Antibody Fv design against a DUF771 domain-containing protein

The target was a DUF771 domain-containing protein from Paenibacillaceae.

Target sequence: MEERTEFKIIIDPKYIRQLIEDETRRLLQDKGPGMWWDLKRLEAETCRKRDWLLENVLLNPAFKEQMQFITNNCEGGRWMFRGLEMQRFLDEHFHDLNRPR

Starting Fv, with VH and VL each numbered sequentially: VH: QVQLQQSGPELVKPGASVKISCKASGYTFTNNESNWVKQRPGQGLEWIGRINLGDGKTNYSEKFKGKATLTADKSSSTAYMHLSSLTSVDSAVYFCARRQIGSPDDDLKYYWGQGTSVTVSS VL: DILLTQSPAILSVSPGERVSLSCRASQSVGMRLHWYQQRTNGSPRPLIKYAGYLDSGIPSRFSGSGSGTDFTLNINSVESEDIADYFCQQSVGPTYTFGAGTKLELK

Predicted structure:
Amino acid sequence: MEERTEFKIIIDPKYIRQLIEDETRRLLQDKGPGMWWDLKRLEAETCRKRDWLLENVLLNPAFKEQMQFITNNCEGGRWMFRGLEMQRFLDEHFHDLNRPR
Amino acid sequence: QVQLQQSGPELVKPGASVKISCKASGYTFTNNESNWVKQRPGQGLEWIGRINLGDGKTNYSEKFKGKATLTADKSSSTAYMHLSSLTSVDSAVYFCARRQIGSPDDDLKYYWGQGTSVTVSS
Amino acid sequence: DILLTQSPAILSVSPGERVSLSCRASQSVGMRLHWYQQRTNGSPRPLIKYAGYLDSGIPSRFSGSGSGTDFTLNINSVESEDIADYFCQQSVGPTYTFGAGTKLELK
């Protein structure tokens, strides 16, 4: 009497959970703000160019204290920003940044 | 292309007043500022003051408070400088300059007029 | 008002030389320091904005550096068309100022 072997795919719930968690973590990391931004990243995130950012954000006296916290205080050198903090700043000031000075 | 056209030369007597105009042609933004600069013959540049064409806010060099008054007509994109109580030390070339930032590339732009000669003689 | 001191007052050069022009502020202006060129009988022409960024159309032989109180304009190989007066200007506000200028002339 020949034994008939059936092929059966059993989905392991733990394996599926791990795949979902890994893919979710990957997607969130790809969309995260990152730890440090350069000026090119800030231009990309705001859709504004260097001179506008210098005038309205980075060298704006109204934001001097906030910029001291967010930036490496680089006058004349390479700009570096705390990415998460800059994102919070931009969200908080979205409406204010389009106003005439 | 933005171009600034200043009003023509002025020859006036001591004690008189003059009003110099500076009109922008071409594309401009409302959020810009008109700066005014004095240059005596053979000398450097002296900043007089500025006016924001968007809100009319002014700032003056201390030396020129009481001498210069800045106004603007936003609809014609024209800035004005009124100089009062003229004396020989007021004889100079006066420049306007528009400082603006915005489209199309967010570049800070500086546009200078051709200068207006003011001569104060008796 | 913030005093801007430019040196030297006059600089004599030959074509091809590298030159440096100094601008010193009486107090910190951060990066709000700009450079202008003025040829004889001409209007001022923007060269450098925010201490180190070239204005559009300015040749790459020009460069700017510095922050705070000490600033430098460099021309890495002077050409005859570069003969002019050069001014620094601060934009910290609420009042602006210019330096007295450096005259660049041929030997």

All structures and all shifts in binding described here came from computation, and none was measured.

Round 1. Glycine in place of VH Asp106, in CDR-H3, was predicted to bind more weakly than the starting design, the first incumbent. The aspartate had formed a salt bridge with target Arg48, hydrogen-bonded to the backbones of target Lys49 and Trp52, and packed against both. The variant could not be placed on the target with confidence. Glycine has no side chain and loosens a loop, so it probably removed an anchor of the starting pose.

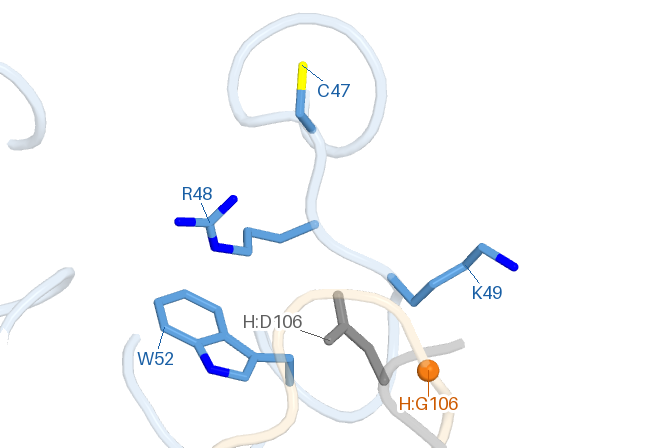
Glycine in place of VH Asp106 near target Arg48, Lys49 and Trp52, with the old side chain gray, the new residue orange and the target's residues blue. In every panel, a dashed line is a polar contact in that particular model; the text follows the consensus of the predictions, so the two can differ.

Round 2. Valine in place of VH Asp106 was also predicted to impair binding. Again no reliable pose emerged. Valine offers bulk for packing but can neither pair with target Arg48 nor hydrogen-bond through its side chain, which suggested that the starting pose relied on the aspartate's polar contacts.

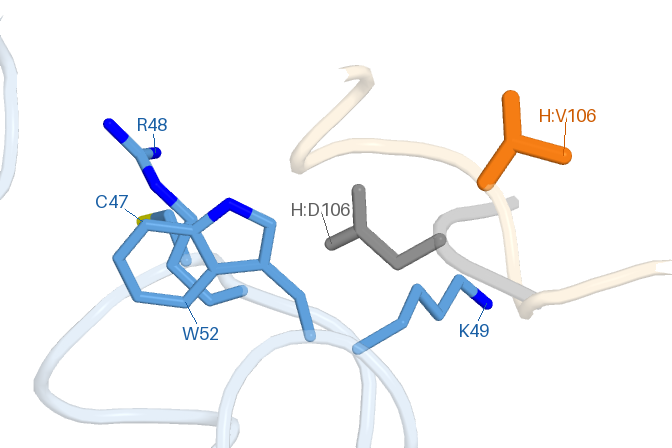
Valine in place of VH Asp106, with target Cys47, Arg48, Lys49 and Trp52.

Round 3. Glutamate in place of VL Tyr50, in CDR-L2, scored far below the incumbent. The tyrosine had lain against Asp51, Leu54 and Leu59 on the target's helical surface and hydrogen-bonded to target Glu55. The variant's pose was uncertain, but exchanging a broad ring for a negative charge beside two acidic residues would be expected to cost packing and add repulsion.

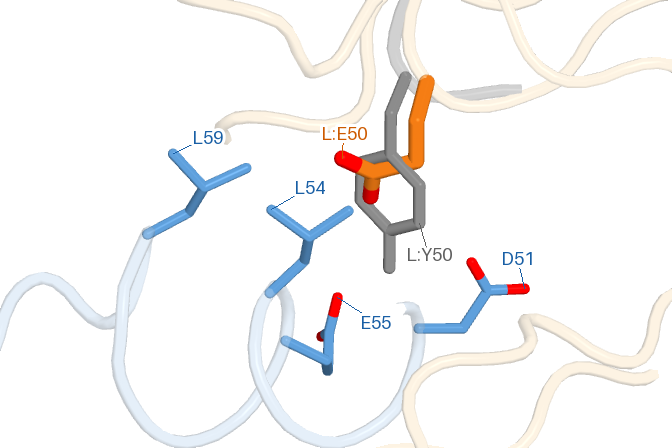
Glutamate in place of VL Tyr50, laid onto the earlier design's pose, with target Asp51, Leu54, Glu55 and Leu59.

Round 4. Serine in place of VH Asp105, together with lysine in place of VL Arg32, was predicted to be strongly deleterious. Asp105, in CDR-H3, had only grazed target Lys49. Arg32, in CDR-L1, had formed a salt bridge with target Glu55 while packing on target Leu59 and hydrogen-bonding to its backbone. Lysine keeps the charge but lacks the branched guanidinium group that can serve two partners. That made it the likelier cause, although the changes were not separated and the variant had no dependable pose.

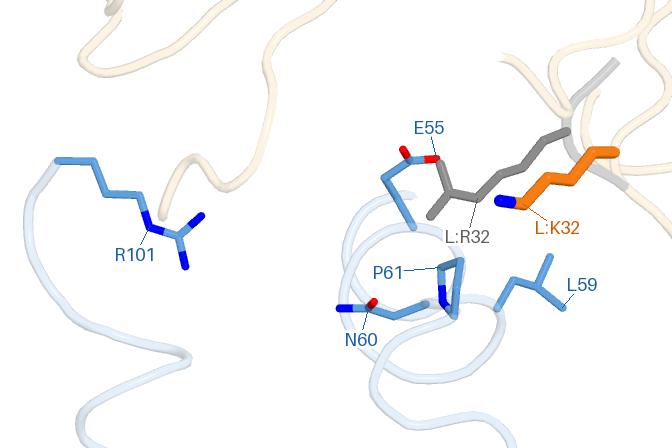
Lysine in place of VL Arg32, with target Glu55, Leu59, Asn60 and Pro61.

Round 5. With lysine in place of VH Ile101 and leucine in place of VL Arg32, the Fv was predicted to bind more weakly. Ile101, in CDR-H3, had packed against target Asp51, Trp52 and Glu55. One change put a charge at this packing position, and the other removed the charge that had paired with Glu55. Either could have been responsible, and the model was too uncertain to show new contacts.

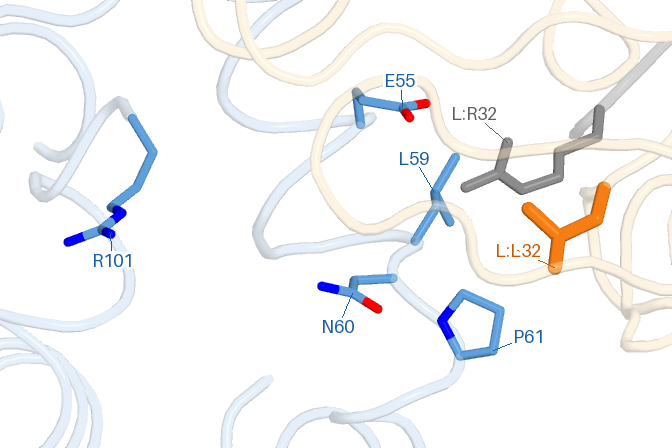
Leucine in place of VL Arg32, with target Glu55, Leu59, Asn60 and Pro61.

Round 6. Proline in place of VH Gly102 was predicted to improve binding, and this design became the incumbent. The glycine had made no consistent contact, whereas the proline packed against target Asp51 and Trp52. The contacts of CDR-H3 shifted around it. VH Ile101 lost its packing, while VH Pro104 settled against target Arg48 and Trp52 and formed a backbone hydrogen bond with target Lys49. VH Asp106 was left only brushing Lys49. Proline restricts the backbone, so it may have held the loop in a shape that fitted the target better.

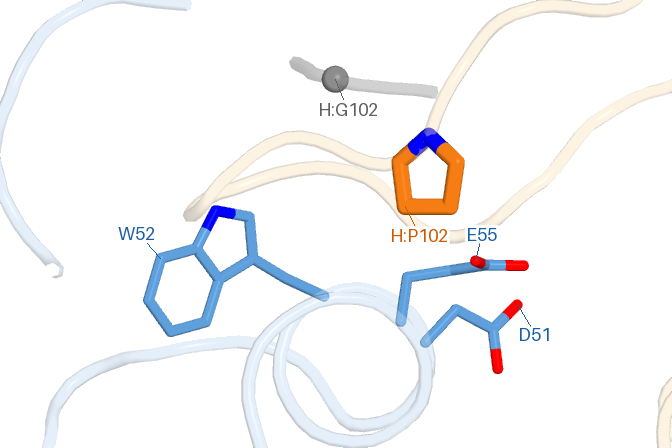
Proline in place of VH Gly102, with the old binder laid onto the new pose beside target Asp51, Trp52 and Glu55.

Round 7. Serine in place of VH Leu108, in CDR-H3, was predicted to be neutral, and the incumbent stayed. The backbone hydrogen bond to target Asp51 survived, and a side-chain hydrogen bond replaced the leucine's packing on that residue. Elsewhere, VH Arg99 lost its salt bridge with target Glu55. The gains and losses may have cancelled, or the backbone contact may have been what counted here.

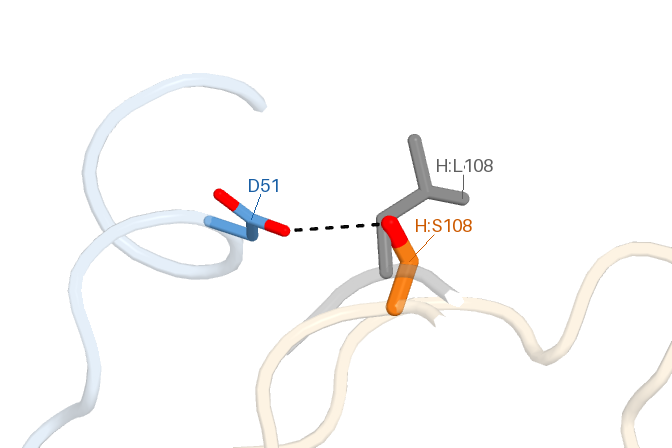
Serine in place of VH Leu108, with target Asp51.

Round 8. Arginine in place of VH Asp106, combined with glutamate in place of VL Tyr53, scored below the incumbent. Position 106 remained in marginal contact with target Lys49. The glutamate, in CDR-L2, kept the tyrosine's packing on target Arg50 and added a salt bridge to it, so the contacts did not explain the result. Losing the ring or bringing a positive charge near Lys49 might have outweighed the new ion pair.

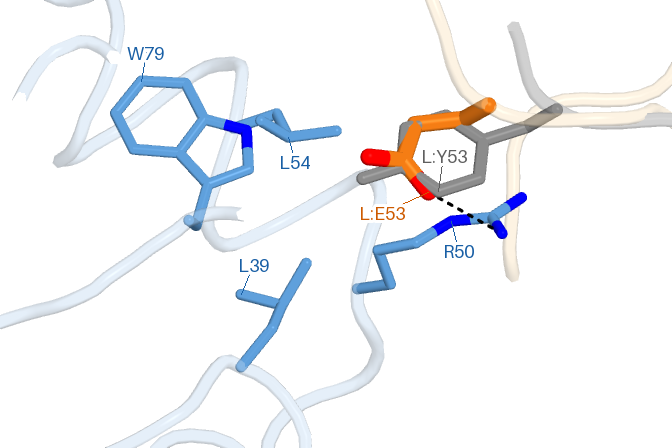
Glutamate in place of VL Tyr53, with target Leu39, Arg50, Leu54 and Trp79.

Round 9. Leucine in place of VH Ser103 was predicted to bind much more weakly. The serine had lightly touched target Lys49 and Trp52, and the leucine only skimmed Trp52. VH Asp107 also lost its hydrogen bond to the backbone of target Arg50. These were small differences for so large a drop, but a bulky residue between two prolines may have disturbed the shape of CDR-H3.

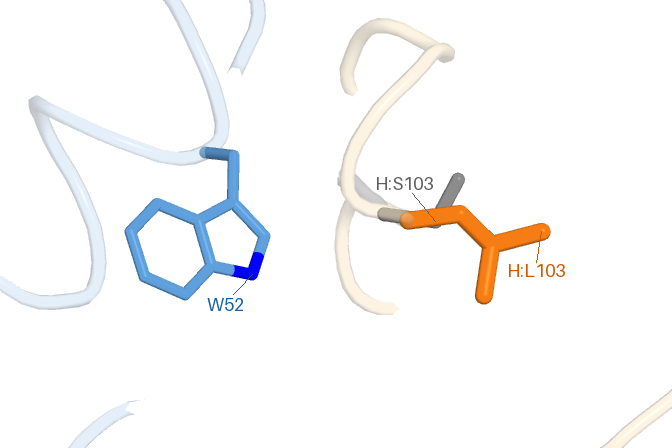
Leucine in place of VH Ser103, with target Trp52.

Round 10. Tyrosine in place of VL Gly52, in CDR-L2, was predicted to be beneficial and gave a new incumbent. The glycine had no lasting contact with the target, while the tyrosine reached Gly77 in a target loop. A glycine leaves its backbone exposed for a flat ring to rest on, and the change probably helped by extending the interface without displacing other contacts.

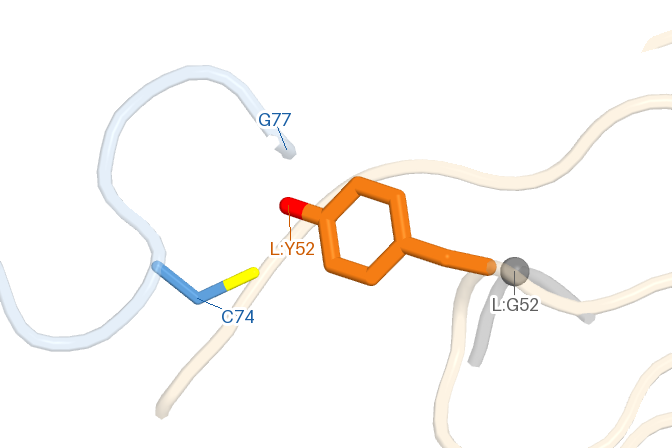
Tyrosine in place of VL Gly52, with target Cys74 and Gly77.

Round 11. The design with serine in place of VH Asp106 and glutamine in place of VL Gly30 was predicted to bind more tightly, and it took over as the incumbent. The serine, like the aspartate, hardly met target Lys49. The glutamine, in CDR-L1, packed on target Leu59, where the glycine had made no regular contact. This packing was a plausible source of the gain, though neither change was tested alone. Unlike in the opening rounds, Asp106 could be given up, presumably because it no longer anchored the loop.

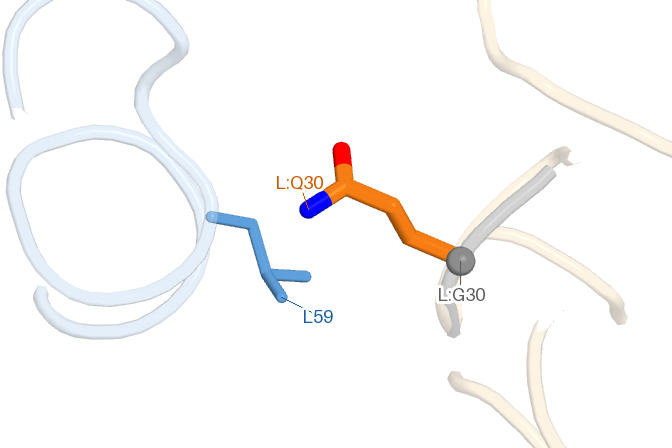
Glutamine in place of VL Gly30, with target Leu59.

Round 12. Phenylalanine in place of VL Arg32, along with serine in place of VL Tyr52, was predicted to impair binding. The phenylalanine packed on target Glu55 and Leu59 but could make neither the salt bridge nor the backbone hydrogen bond. The serine gave up the contact with target Gly77. Some contacts appeared elsewhere, including those of VL Ser67 with target Glu75, while others vanished, including that of VL Gln30 with Leu59. Both changes removed interactions, so the loss could not be assigned to one.

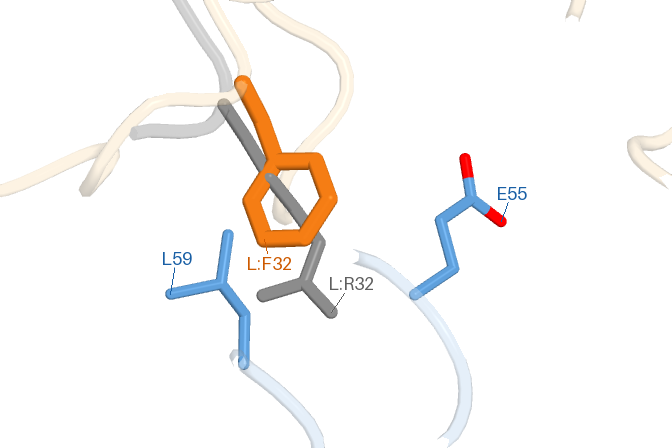
Phenylalanine in place of VL Arg32, with target Glu55 and Leu59.

Round 13. Arginine in place of VL Tyr50 scored far below the incumbent. It formed salt bridges with target Asp51 and Glu55 and still packed on target Leu54, but the ring's packing on the two acidic residues was gone, and VL Gln30 lost touch with target Leu59. Since both a negative and a positive residue had fared badly here, the site appeared to depend more on the shape and hydroxyl of tyrosine than on charge.

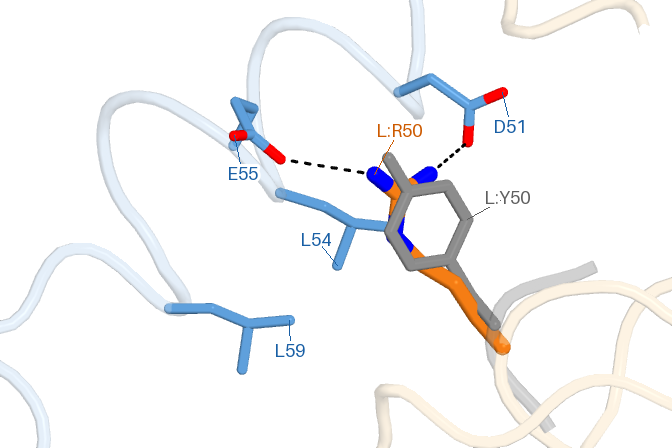
Arginine in place of VL Tyr50, with target Asp51, Leu54, Glu55 and Leu59.

Round 14. Pairing lysine in place of VL Arg32 with threonine in place of VL Tyr50 was predicted to weaken binding sharply. The lysine retained only the packing on target Leu59, and the short threonine reached only target Leu54. Both polar links to target Glu55 were therefore lost, as was the VL Gln30 contact. New packing by VH Pro102, VH Asp107 and VL Tyr52 evidently did not compensate.

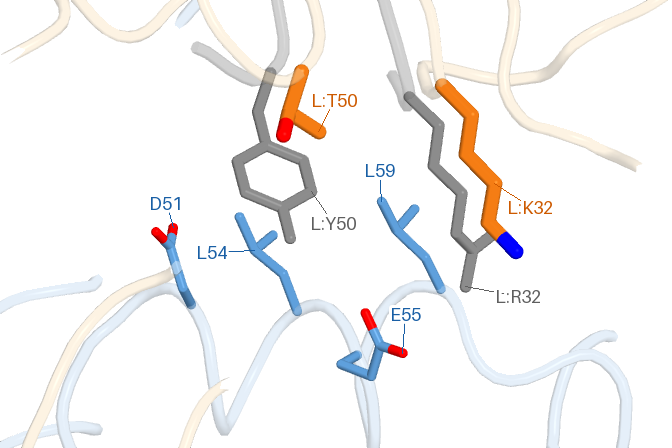
Threonine in place of VL Tyr50 and lysine in place of VL Arg32, with target Asp51, Leu54, Glu55 and Leu59.

Round 15. Glutamate in place of VH Ser106, with isoleucine in place of VL Tyr50, was predicted to be highly deleterious. Position 106 again scarcely touched target Lys49. The isoleucine packed on target Leu54 and Leu59 but lost the tyrosine's contacts with target Asp51 and Glu55, and VL Gln30 again came off Leu59. Given the other results at position 50, the isoleucine was the likelier cause, suggesting that hydrophobic bulk alone was not enough.

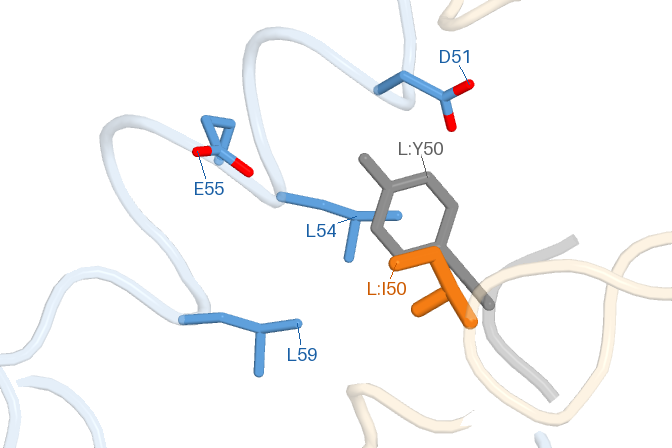
Isoleucine in place of VL Tyr50, with target Asp51, Leu54, Glu55 and Leu59.

The best design overall was the incumbent from round 11, which carried VH Pro102, VH Ser106, VL Gln30 and VL Tyr52. It was predicted to bind far more tightly than the starting Fv, with a confidently modelled interface.

Final sequence: VH: QVQLQQSGPELVKPGASVKISCKASGYTFTNNESNWVKQRPGQGLEWIGRINLGDGKTNYSEKFKGKATLTADKSSSTAYMHLSSLTSVDSAVYFCARRQIPSPDSDLKYYWGQGTSVTVSS VL: DILLTQSPAILSVSPGERVSLSCRASQSVQMRLHWYQQRTNGSPRPLIKYAYYLDSGIPSRFSGSGSGTDFTLNINSVESEDIADYFCQQSVGPTYTFGAGTKLELK

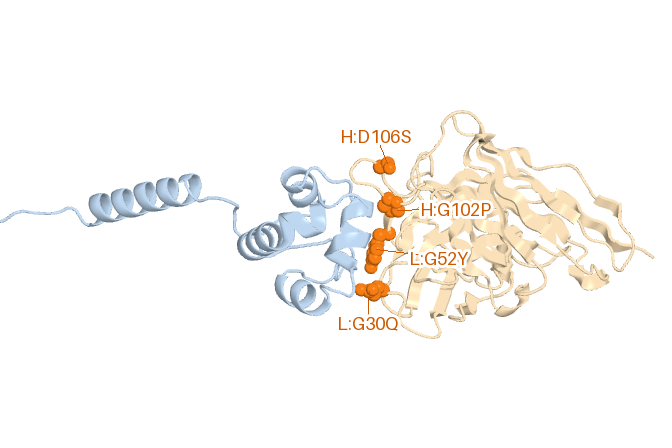
The whole final complex, with the target pale blue, the binder pale orange and the side chains that differ from the start shown as orange spheres.

The predictions favored a binder centered on the target's helical residues Arg50, Asp51, Trp52, Leu54, Glu55 and Leu59. The clearest preference was for tyrosine at VL 50, covering Asp51 and Leu54 and hydrogen-bonding to Glu55. Arginine at VL 32 linked Glu55 to the Leu59 backbone, and every design lacking it scored lower, though each carried a second change. VL Lys49 paired with target Asp51, and VL Tyr53 lay against target Arg50 and Leu54.

In CDR-H3, the predictions favored proline at VH 102 and the small serine at VH 103, with VH Pro104 against target Arg48 and Trp52 and VH Asp107 bonded to target Arg50 and Asp51. Serine was tolerated at VH 108 and, after the loop had shifted, at VH 106. At the edges, the favored designs replaced idle glycines with side chains long enough to pack: VL Tyr52 on target Gly77 and VL Gln30 on target Leu59. The changes to avoid were bulk at VH 103, loss of the guanidinium at VL 32, and exchanging an interface tyrosine for a charged residue, even one that gained a salt bridge.